Side-chain replacements in a minibinder against a Buchnera synthase

The target is 2-C-methyl-D-erythritol 2,4-cyclodiphosphate synthase, an enzyme of isoprenoid precursor synthesis, from Buchnera aphidicola subsp. Acyrthosiphon pisum. The site spans a helical surface of aromatic, aliphatic and polar residues, together with neighbouring loops.

Target sequence: MRIGYGFDLHAFGSTKPLIIGGVLIPCEKGLIAHSNGDLLIHSLIDALLGATAMGDIGSFFPSNNYIYKNIDSRILLKKIWNKIILLNYDICNIDITIIAEYPKMLPYIFFMRSNLSLDLNTEIDNISIKSTTSKKIGCIGRKEAIACHSIVMLIKNKKCI

The binder is an 86-residue helical protein that faces the site with its first two helices.

Starting sequence: SEKEKINEEYGKKFKDQAEEFREQFLRFIKNAGSEDDVNYVKYLAAYTFNNGMRLIRQFYKRGKISKEMKEELLKLAKETLAEILQ

The predicted pose of the binder on its target:
Amino acid sequence: MRIGYGFDLHAFGSTKPLIIGGVLIPCEKGLIAHSNGDLLIHSLIDALLGATAMGDIGSFFPSNNYIYKNIDSRILLKKIWNKIILLNYDICNIDITIIAEYPKMLPYIFFMRSNLSLDLNTEIDNISIKSTTSKKIGCIGRKEAIACHSIVMLIKNKKCI
Amino acid sequence: SEKEKINEEYGKKFKDQAEEFREQFLRFIKNAGSEDDVNYVKYLAAYTFNNGMRLIRQFYKRGKISKEMKEELLKLAKETLAEILQ
Repeated sequence: MRIGYGFDLHAFGSTKPLIIGGVLIPCEKGLIAHSNGDLLIHSLIDALLGATAMGDIGSFFPSNNYIYKNIDSRILLKKIWNKIILLNYDICNIDITIIAEYPKMLPYIFFMRSNLSLDLNTEIDNISIKSTTSKKIGCIGRKEAIACHSIVMLIKNKKCI
Repeated sequence: SEKEKINEEYGKKFKDQAEEFREQFLRFIKNAGSEDDVNYVKYLAAYTFNNGMRLIRQFYKRGKISKEMKEELLKLAKETLAEILQ
């Protein structure tokens, strides 16, 4: 079994829709990003790369490459996941924490888990997503940014066990 | 039954989300500052609802919703997207 961890943080300040975990979330502002700004997906990509010691998201998808401008981050996730499947890994479980003062995430968590279950071809019960505030402290507490932590456990294909 | 409870819970979650998406996409289109922005929002709406229809089919395949609920939710998704793309 192998463990990976990823972290991402983005500031508010765009006119784009706010997308987290592939879900549109009602919000007056979007995140500043080269891609579609889906920091949950970005942190998960980093966790997957960490679990396989393949580097980080910036090495695979440089922000100075125009081909990734406004790209749906789930496309990037699928590209990384396809590489990991070739190494004969499966998802054991995923644990994700969103840190945001605003907006409320709870109504959208089920669909975030569902999107990841589809993208990673795993059961929804293998994916936990939680949200919390920063208790009005710091840039997140001032509603200037949101952050996401992702932890993934990978297991080798069970046919050998 | 526990199966009927799960069926109704998943159905309600999707119906509530479809209405929220309807409101937000129509608002983004109304407030768009250019034709390019309108086209981007319509593309995002099409992508979002097509993904929702894939999730509905997956809910059915995994035994979370009935065939009747699947058909109701697919109809809702298609009608809502058609309204947004007008």

All structures and binding outcomes here are computed, and none has been measured. Each trial alters the parent sequence, meaning the best design so far, and is judged against it.

Trial 1 makes R54→V in binder helix 2, and the predicted affinity exceeds that of the parent sequence. The arginine rests on target L118 but holds its positive charge near target R74. Valine only grazes L118, so the gain likely comes from relieving charge repulsion. V54 is kept.

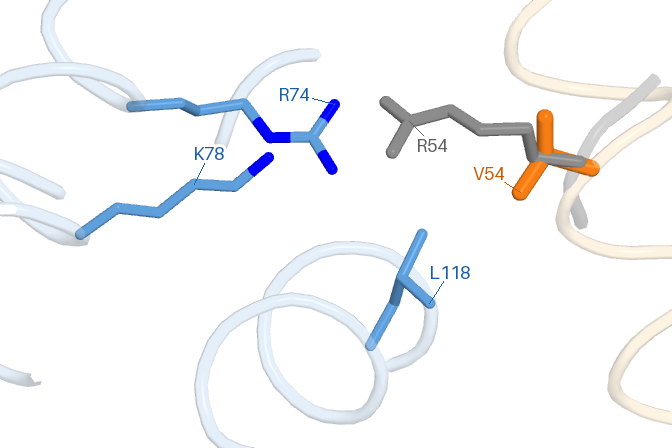
R54→V near target R74, K78 and L118, with the old side chain gray, the new one orange and target residues blue. Each close-up shows one of several predicted models, with close polar atoms joined by dashes; the text goes by what most predictions agree on, which may be fewer bonds.

Trial 2 makes R62→Q in helix 2, which the model says weakens the interface. Arginine hydrogen-bonds to target S117 and the backbone of T122, whereas the shorter, neutral glutamine finds no lasting partner. New hydrogen bonds elsewhere apparently do not compensate, and R62 stays.

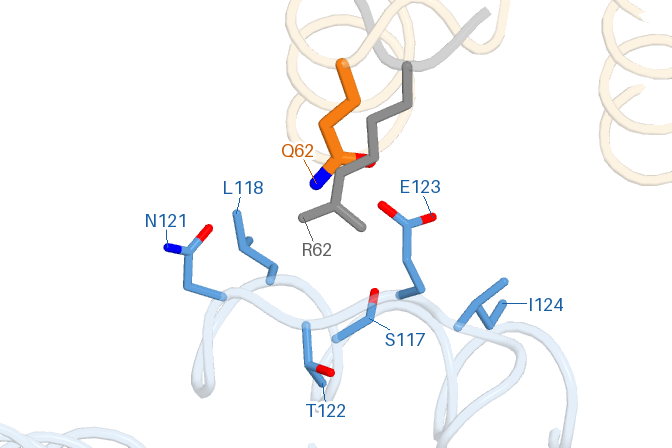
R62→Q near target S117, T122 and E123.

In trial 3, the Q24→W variant is predicted to bind far better. Glutamine at this helix 1 position lies against target P26, while tryptophan covers both L24 and P26 of that target loop. Its broad ring plausibly buries more of their nonpolar surface. W24 joins the parent sequence.

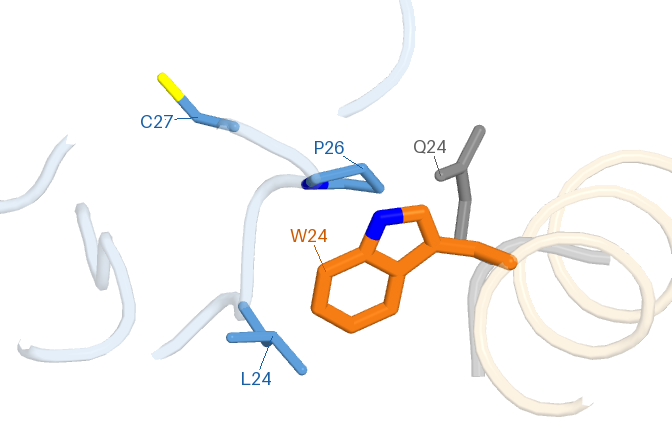
Q24→W near target L24, P26 and C27.

Trial 4 makes R62→K, and the computed affinity roughly equals that of the parent sequence. Lysine trades hydrogen bonds with target S117 and T122 for a salt bridge to target E123. Either long, positive side chain seems able to find a partner here, and R62 is retained.

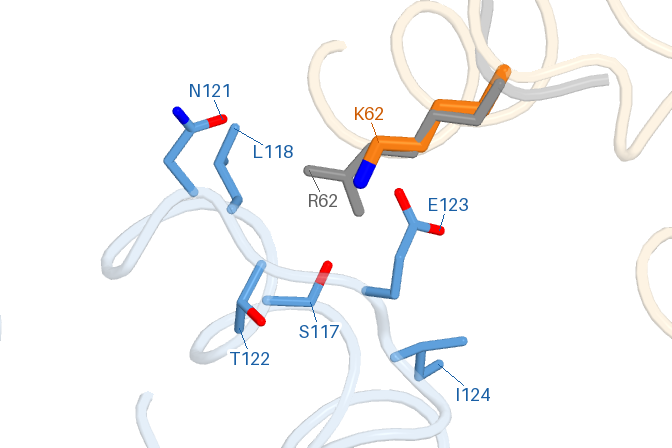
R62→K near target S117, T122 and E123.

Trial 5 makes R62→H, which in the model probably weakens the interface. Histidine, like glutamine, holds no stable contact with the target. It is shorter than arginine and mostly uncharged, supporting the inference that this position needs reach and positive charge.

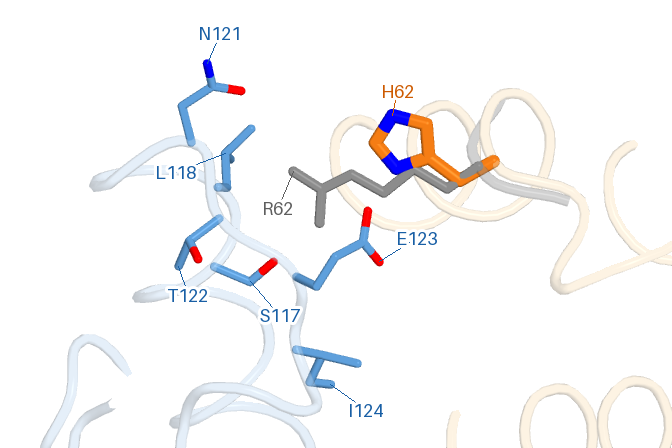
R62→H near target S117, T122 and E123.

In trial 6, the N51→S variant is expected to bind far worse. From helix 2, asparagine hydrogen-bonds to target R74 and N115. Serine merely brushes R74, and binder F21 and W24 slip off target L24. The small hydroxyl seems unable to span the partners that the amide reaches.

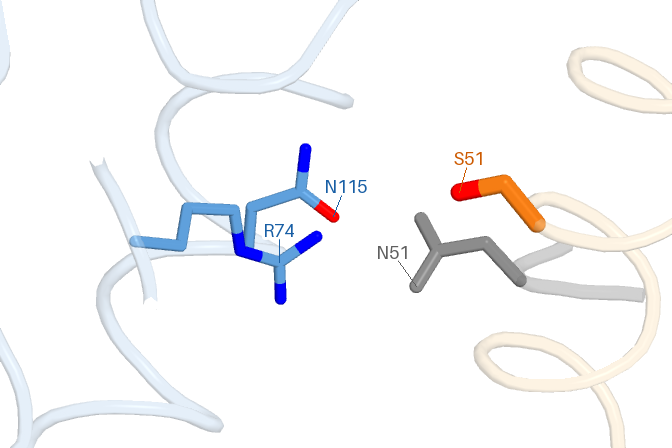
N51→S near target R74 and N115.

Trial 7 makes F14→A in helix 1, and the predicted affinity falls far below that of the parent sequence. Phenylalanine sits against target F110 and F111, and with alanine the model finds no reliable bound arrangement. Removing the ring may cost both aromatic packing and support for neighbouring binder side chains.

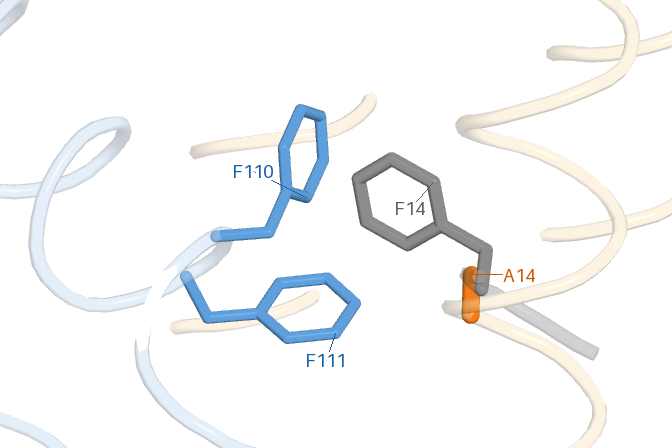
F14→A near target F110 and F111.

Trial 8 combines K13→Y, W24→V and F59→V, which the model says greatly weaken the interface. In the parent sequence, K13 meets target F110, W24 covers target L24 and P26, and F59 in helix 2 touches target F110, S114 and I124. The variant cannot be placed with confidence. Shrinking two aromatic residues is a plausible cause, but no replacement is isolated.

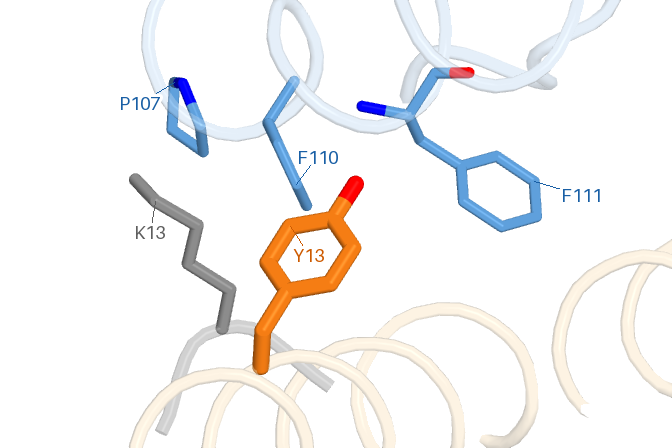
K13→Y near target P107, F110 and F111.

In trial 9, the variant with Y10→F, N51→W and L55→Q is predicted to bind far worse. Before the change, Y10 leans on target F110, N51 bonds to target R74 and N115, and L55 lies against target S114 and L118. No dependable complex emerges afterwards. Losing N51 could suffice, given trial 6, although the other replacements may contribute.

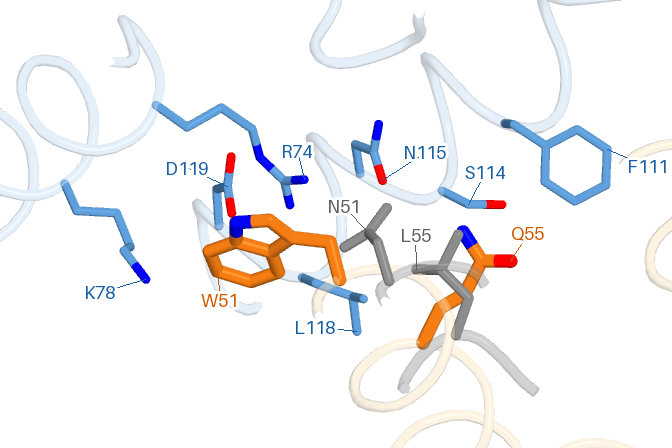
L55→Q and N51→W near target R74, S114, N115 and L118.

Trial 10 makes Q17→F, E20→D and Y47→K, and the modelled affinity trails that of the parent sequence by a wide margin. In helix 1, F17 keeps glutamine's contacts with target Y108 and F111 and adds V23, but the shorter D20 loses the hydrogen bond to Y108. In helix 2, K47 gives up tyrosine's bond to target D72. Binder N51 also loses its bond to target N115, so the polar losses may outweigh the added packing.

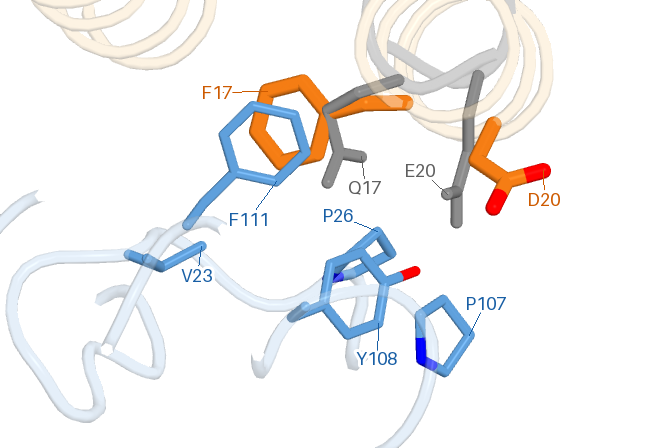
Q17→F and E20→D near target V23, Y108 and F111.

Trial 11 combines Q17→F, F21→A and W24→F, and the model suggests a probably weaker interface. F17 again reaches target V23, and F24 preserves contact with target L24 and P26. A21, however, loses phenylalanine's hold on that same pair. Thinner coverage of the loop may be responsible.

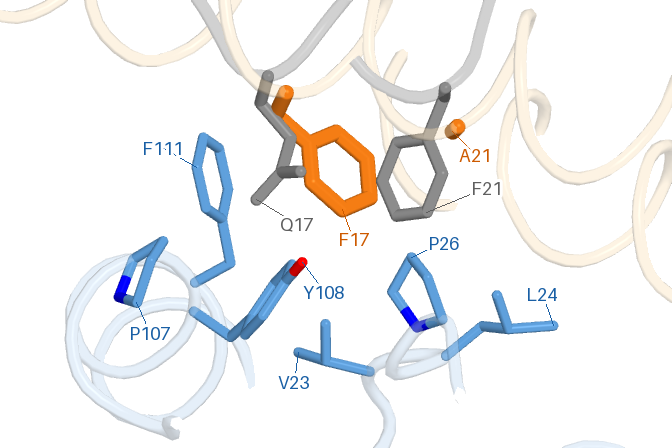
Q17→F and F21→A near target V23, L24, P26 and F111.

In trial 12, the variant with W24→Y, L44→W and L55→E is expected to bind far worse. The original residues meet nonpolar surface: W24 at target L24 and P26, L44 at target P17, and L55 at target L118. The variant's position on the target is uncertain. Burying a charge at 55 or crowding position 44 could each be costly.

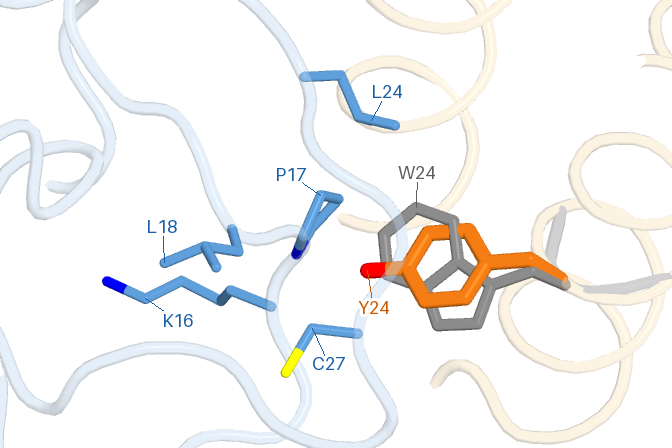
W24→Y near target P17, L24 and C27, with the old binder laid onto the new pose.

Trial 13 makes E20→K, D37→E and L85→Q, and the predicted affinity about matches that of the parent sequence. K20 loses the hydrogen bond to target Y108 but still lies against it, suggesting that this bond is dispensable. Binder positions 37 and 85 have no persistent target contact before or after. None of these replacements is kept.

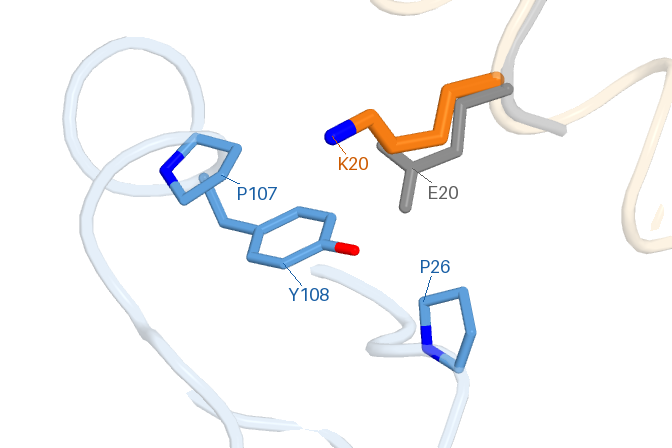
E20→K near target P26, P107 and Y108.

Trial 14 makes L44→F in helix 2, which the model says sharply weakens the interface. Leucine touches target P17, and phenylalanine extends to target L24 and P26 as well. Yet binder Y10 leaves target F110, binder Q17 leaves target Y108, and binder E20 loses its hydrogen bond. The larger ring appears to gain local contact by shifting the binder into a poorer overall fit.

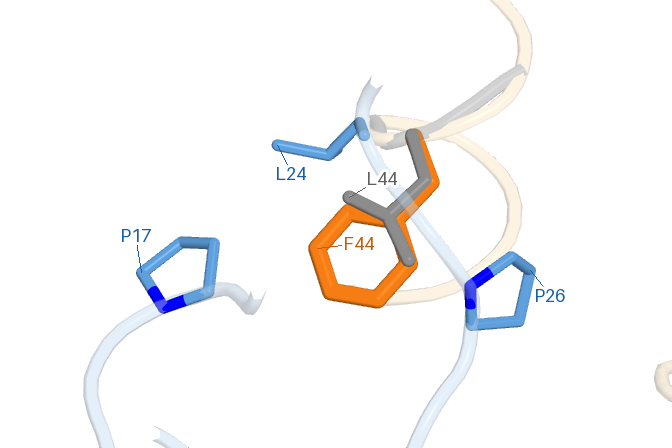
L44→F near target P17, L24 and P26, with the old binder laid onto the new pose.

In trial 15, the variant with Q17→M, E20→F and V54→W is predicted to bind about equally well. M17 keeps contact with target Y108 and F111, F20 meets target P26 and Y108, and W54 settles on target L118. Meanwhile, binder W24 loses target L24 and binder L55 loses target L118. Gains and losses may cancel, and the parent sequence stands.

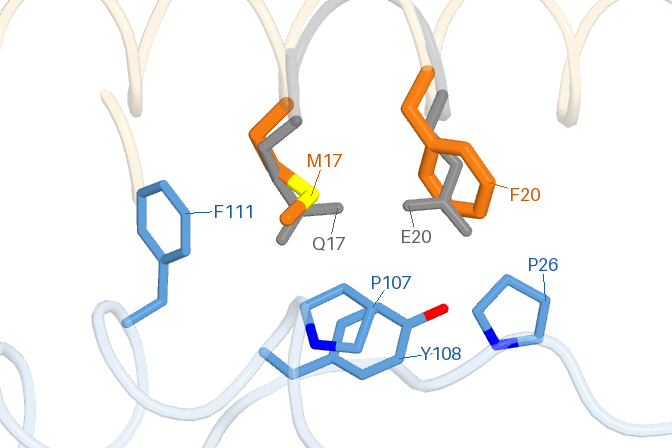
Q17→M and E20→F near target P26, Y108 and F111.

Trial 16 makes E20→I, N31→E and F59→W, and the computed affinity lags far behind that of the parent sequence. Beforehand, E20 bonds to target Y108, F59 touches target F110, S114 and I124, and N31 has no regular target partner. The variant yields no trustworthy pose, so contacts cannot identify the cause.

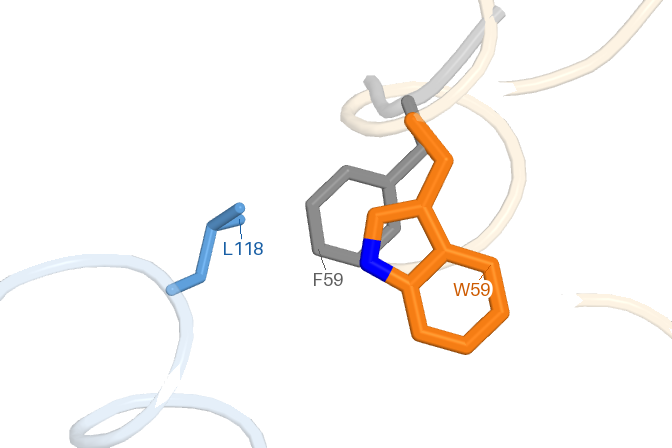
F59→W near target L118, with the old binder laid onto the new pose.

Trial 17 makes L55→S, which the model says severely weakens the interface. Leucine fits against target S114 and L118, and with serine the binder has no well-defined placement. Every variant with a polar residue here fares badly, suggesting a need for hydrophobic bulk.

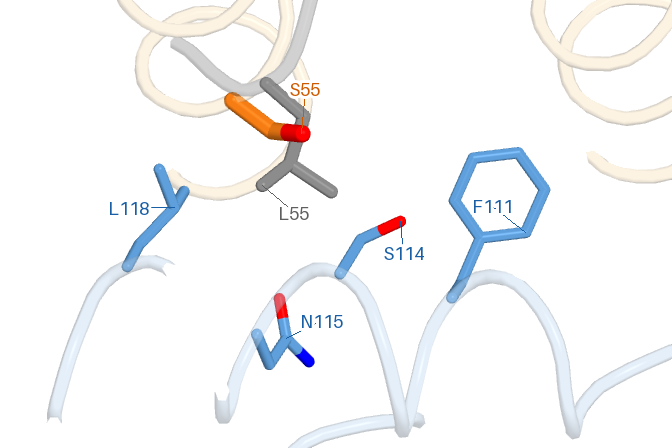
L55→S near target F111, S114, N115 and L118.

In trial 18, the variant with Q17→F, Y47→K and F59→W is predicted to bind far better. W59 retains target F110 and S114, exchanges I124 for F111, and hydrogen-bonds to S114, which phenylalanine's ring cannot do. F17 stays on target F111 but leaves Y108, now met by binder F21. K47 loses the bond to target D72, while binder R62 shifts to target N121 and E123. All three replacements are kept. Closer aromatic packing may explain the gain, but no single replacement can take the credit, and each also appears in a much poorer combination.

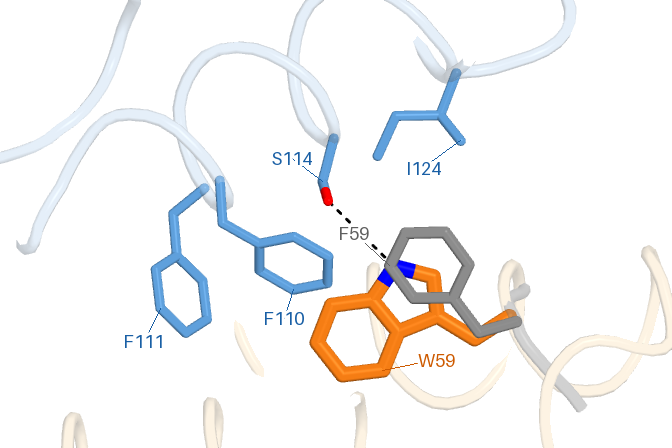
F59→W near target F110, F111, S114 and I124.

The best design overall carries Q17→F, Q24→W, Y47→K, R54→V and F59→W. Its interface is modelled with confidence, and it is predicted to bind far better than the starting sequence.

Final sequence: SEKEKINEEYGKKFKDFAEEFREWFLRFIKNAGSEDDVNYVKYLAAKTFNNGMVLIRQWYKRGKISKEMKEELLKLAKETLAEILQ

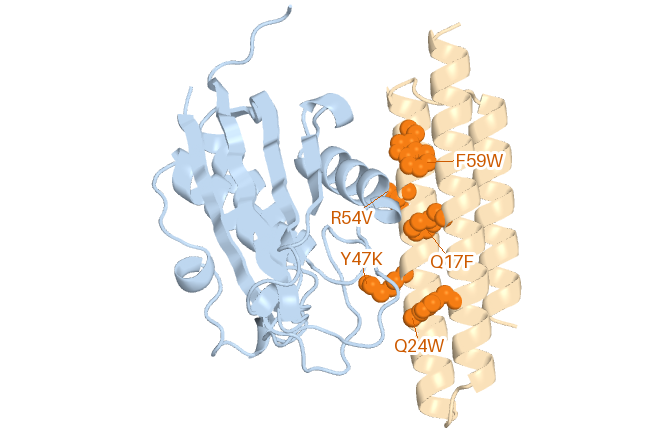
The final complex, with the target pale blue, the binder pale orange and side chains that differ from the start as orange spheres.

Against this target, the predictions favor an aromatic face on binder helix 1. W24, F21 and F25 cover the target loop around L24 and P26, while Y10 and F17 meet target F110 and F111. Binder F14 is worth preserving, although its direct contacts do not persist in the final complex. Binder position 20, beside target Y108, tolerates glutamate, lysine or phenylalanine in the combinations tried, whereas aspartate and isoleucine appear only in much poorer variants.

On binder helix 2, the predictions favor leucine at 44 against target P17, asparagine at 51 for target R74 and N115, and leucine at 55 against target S114 and L118. They also favor an uncharged residue at 54, a long positive one at 62 near target E123, and tryptophan at 59 when accompanied by F17 and K47. The changes to avoid are positive charge at 54, a small residue at 14 or 51, aromatic bulk at 44, and polarity at 55.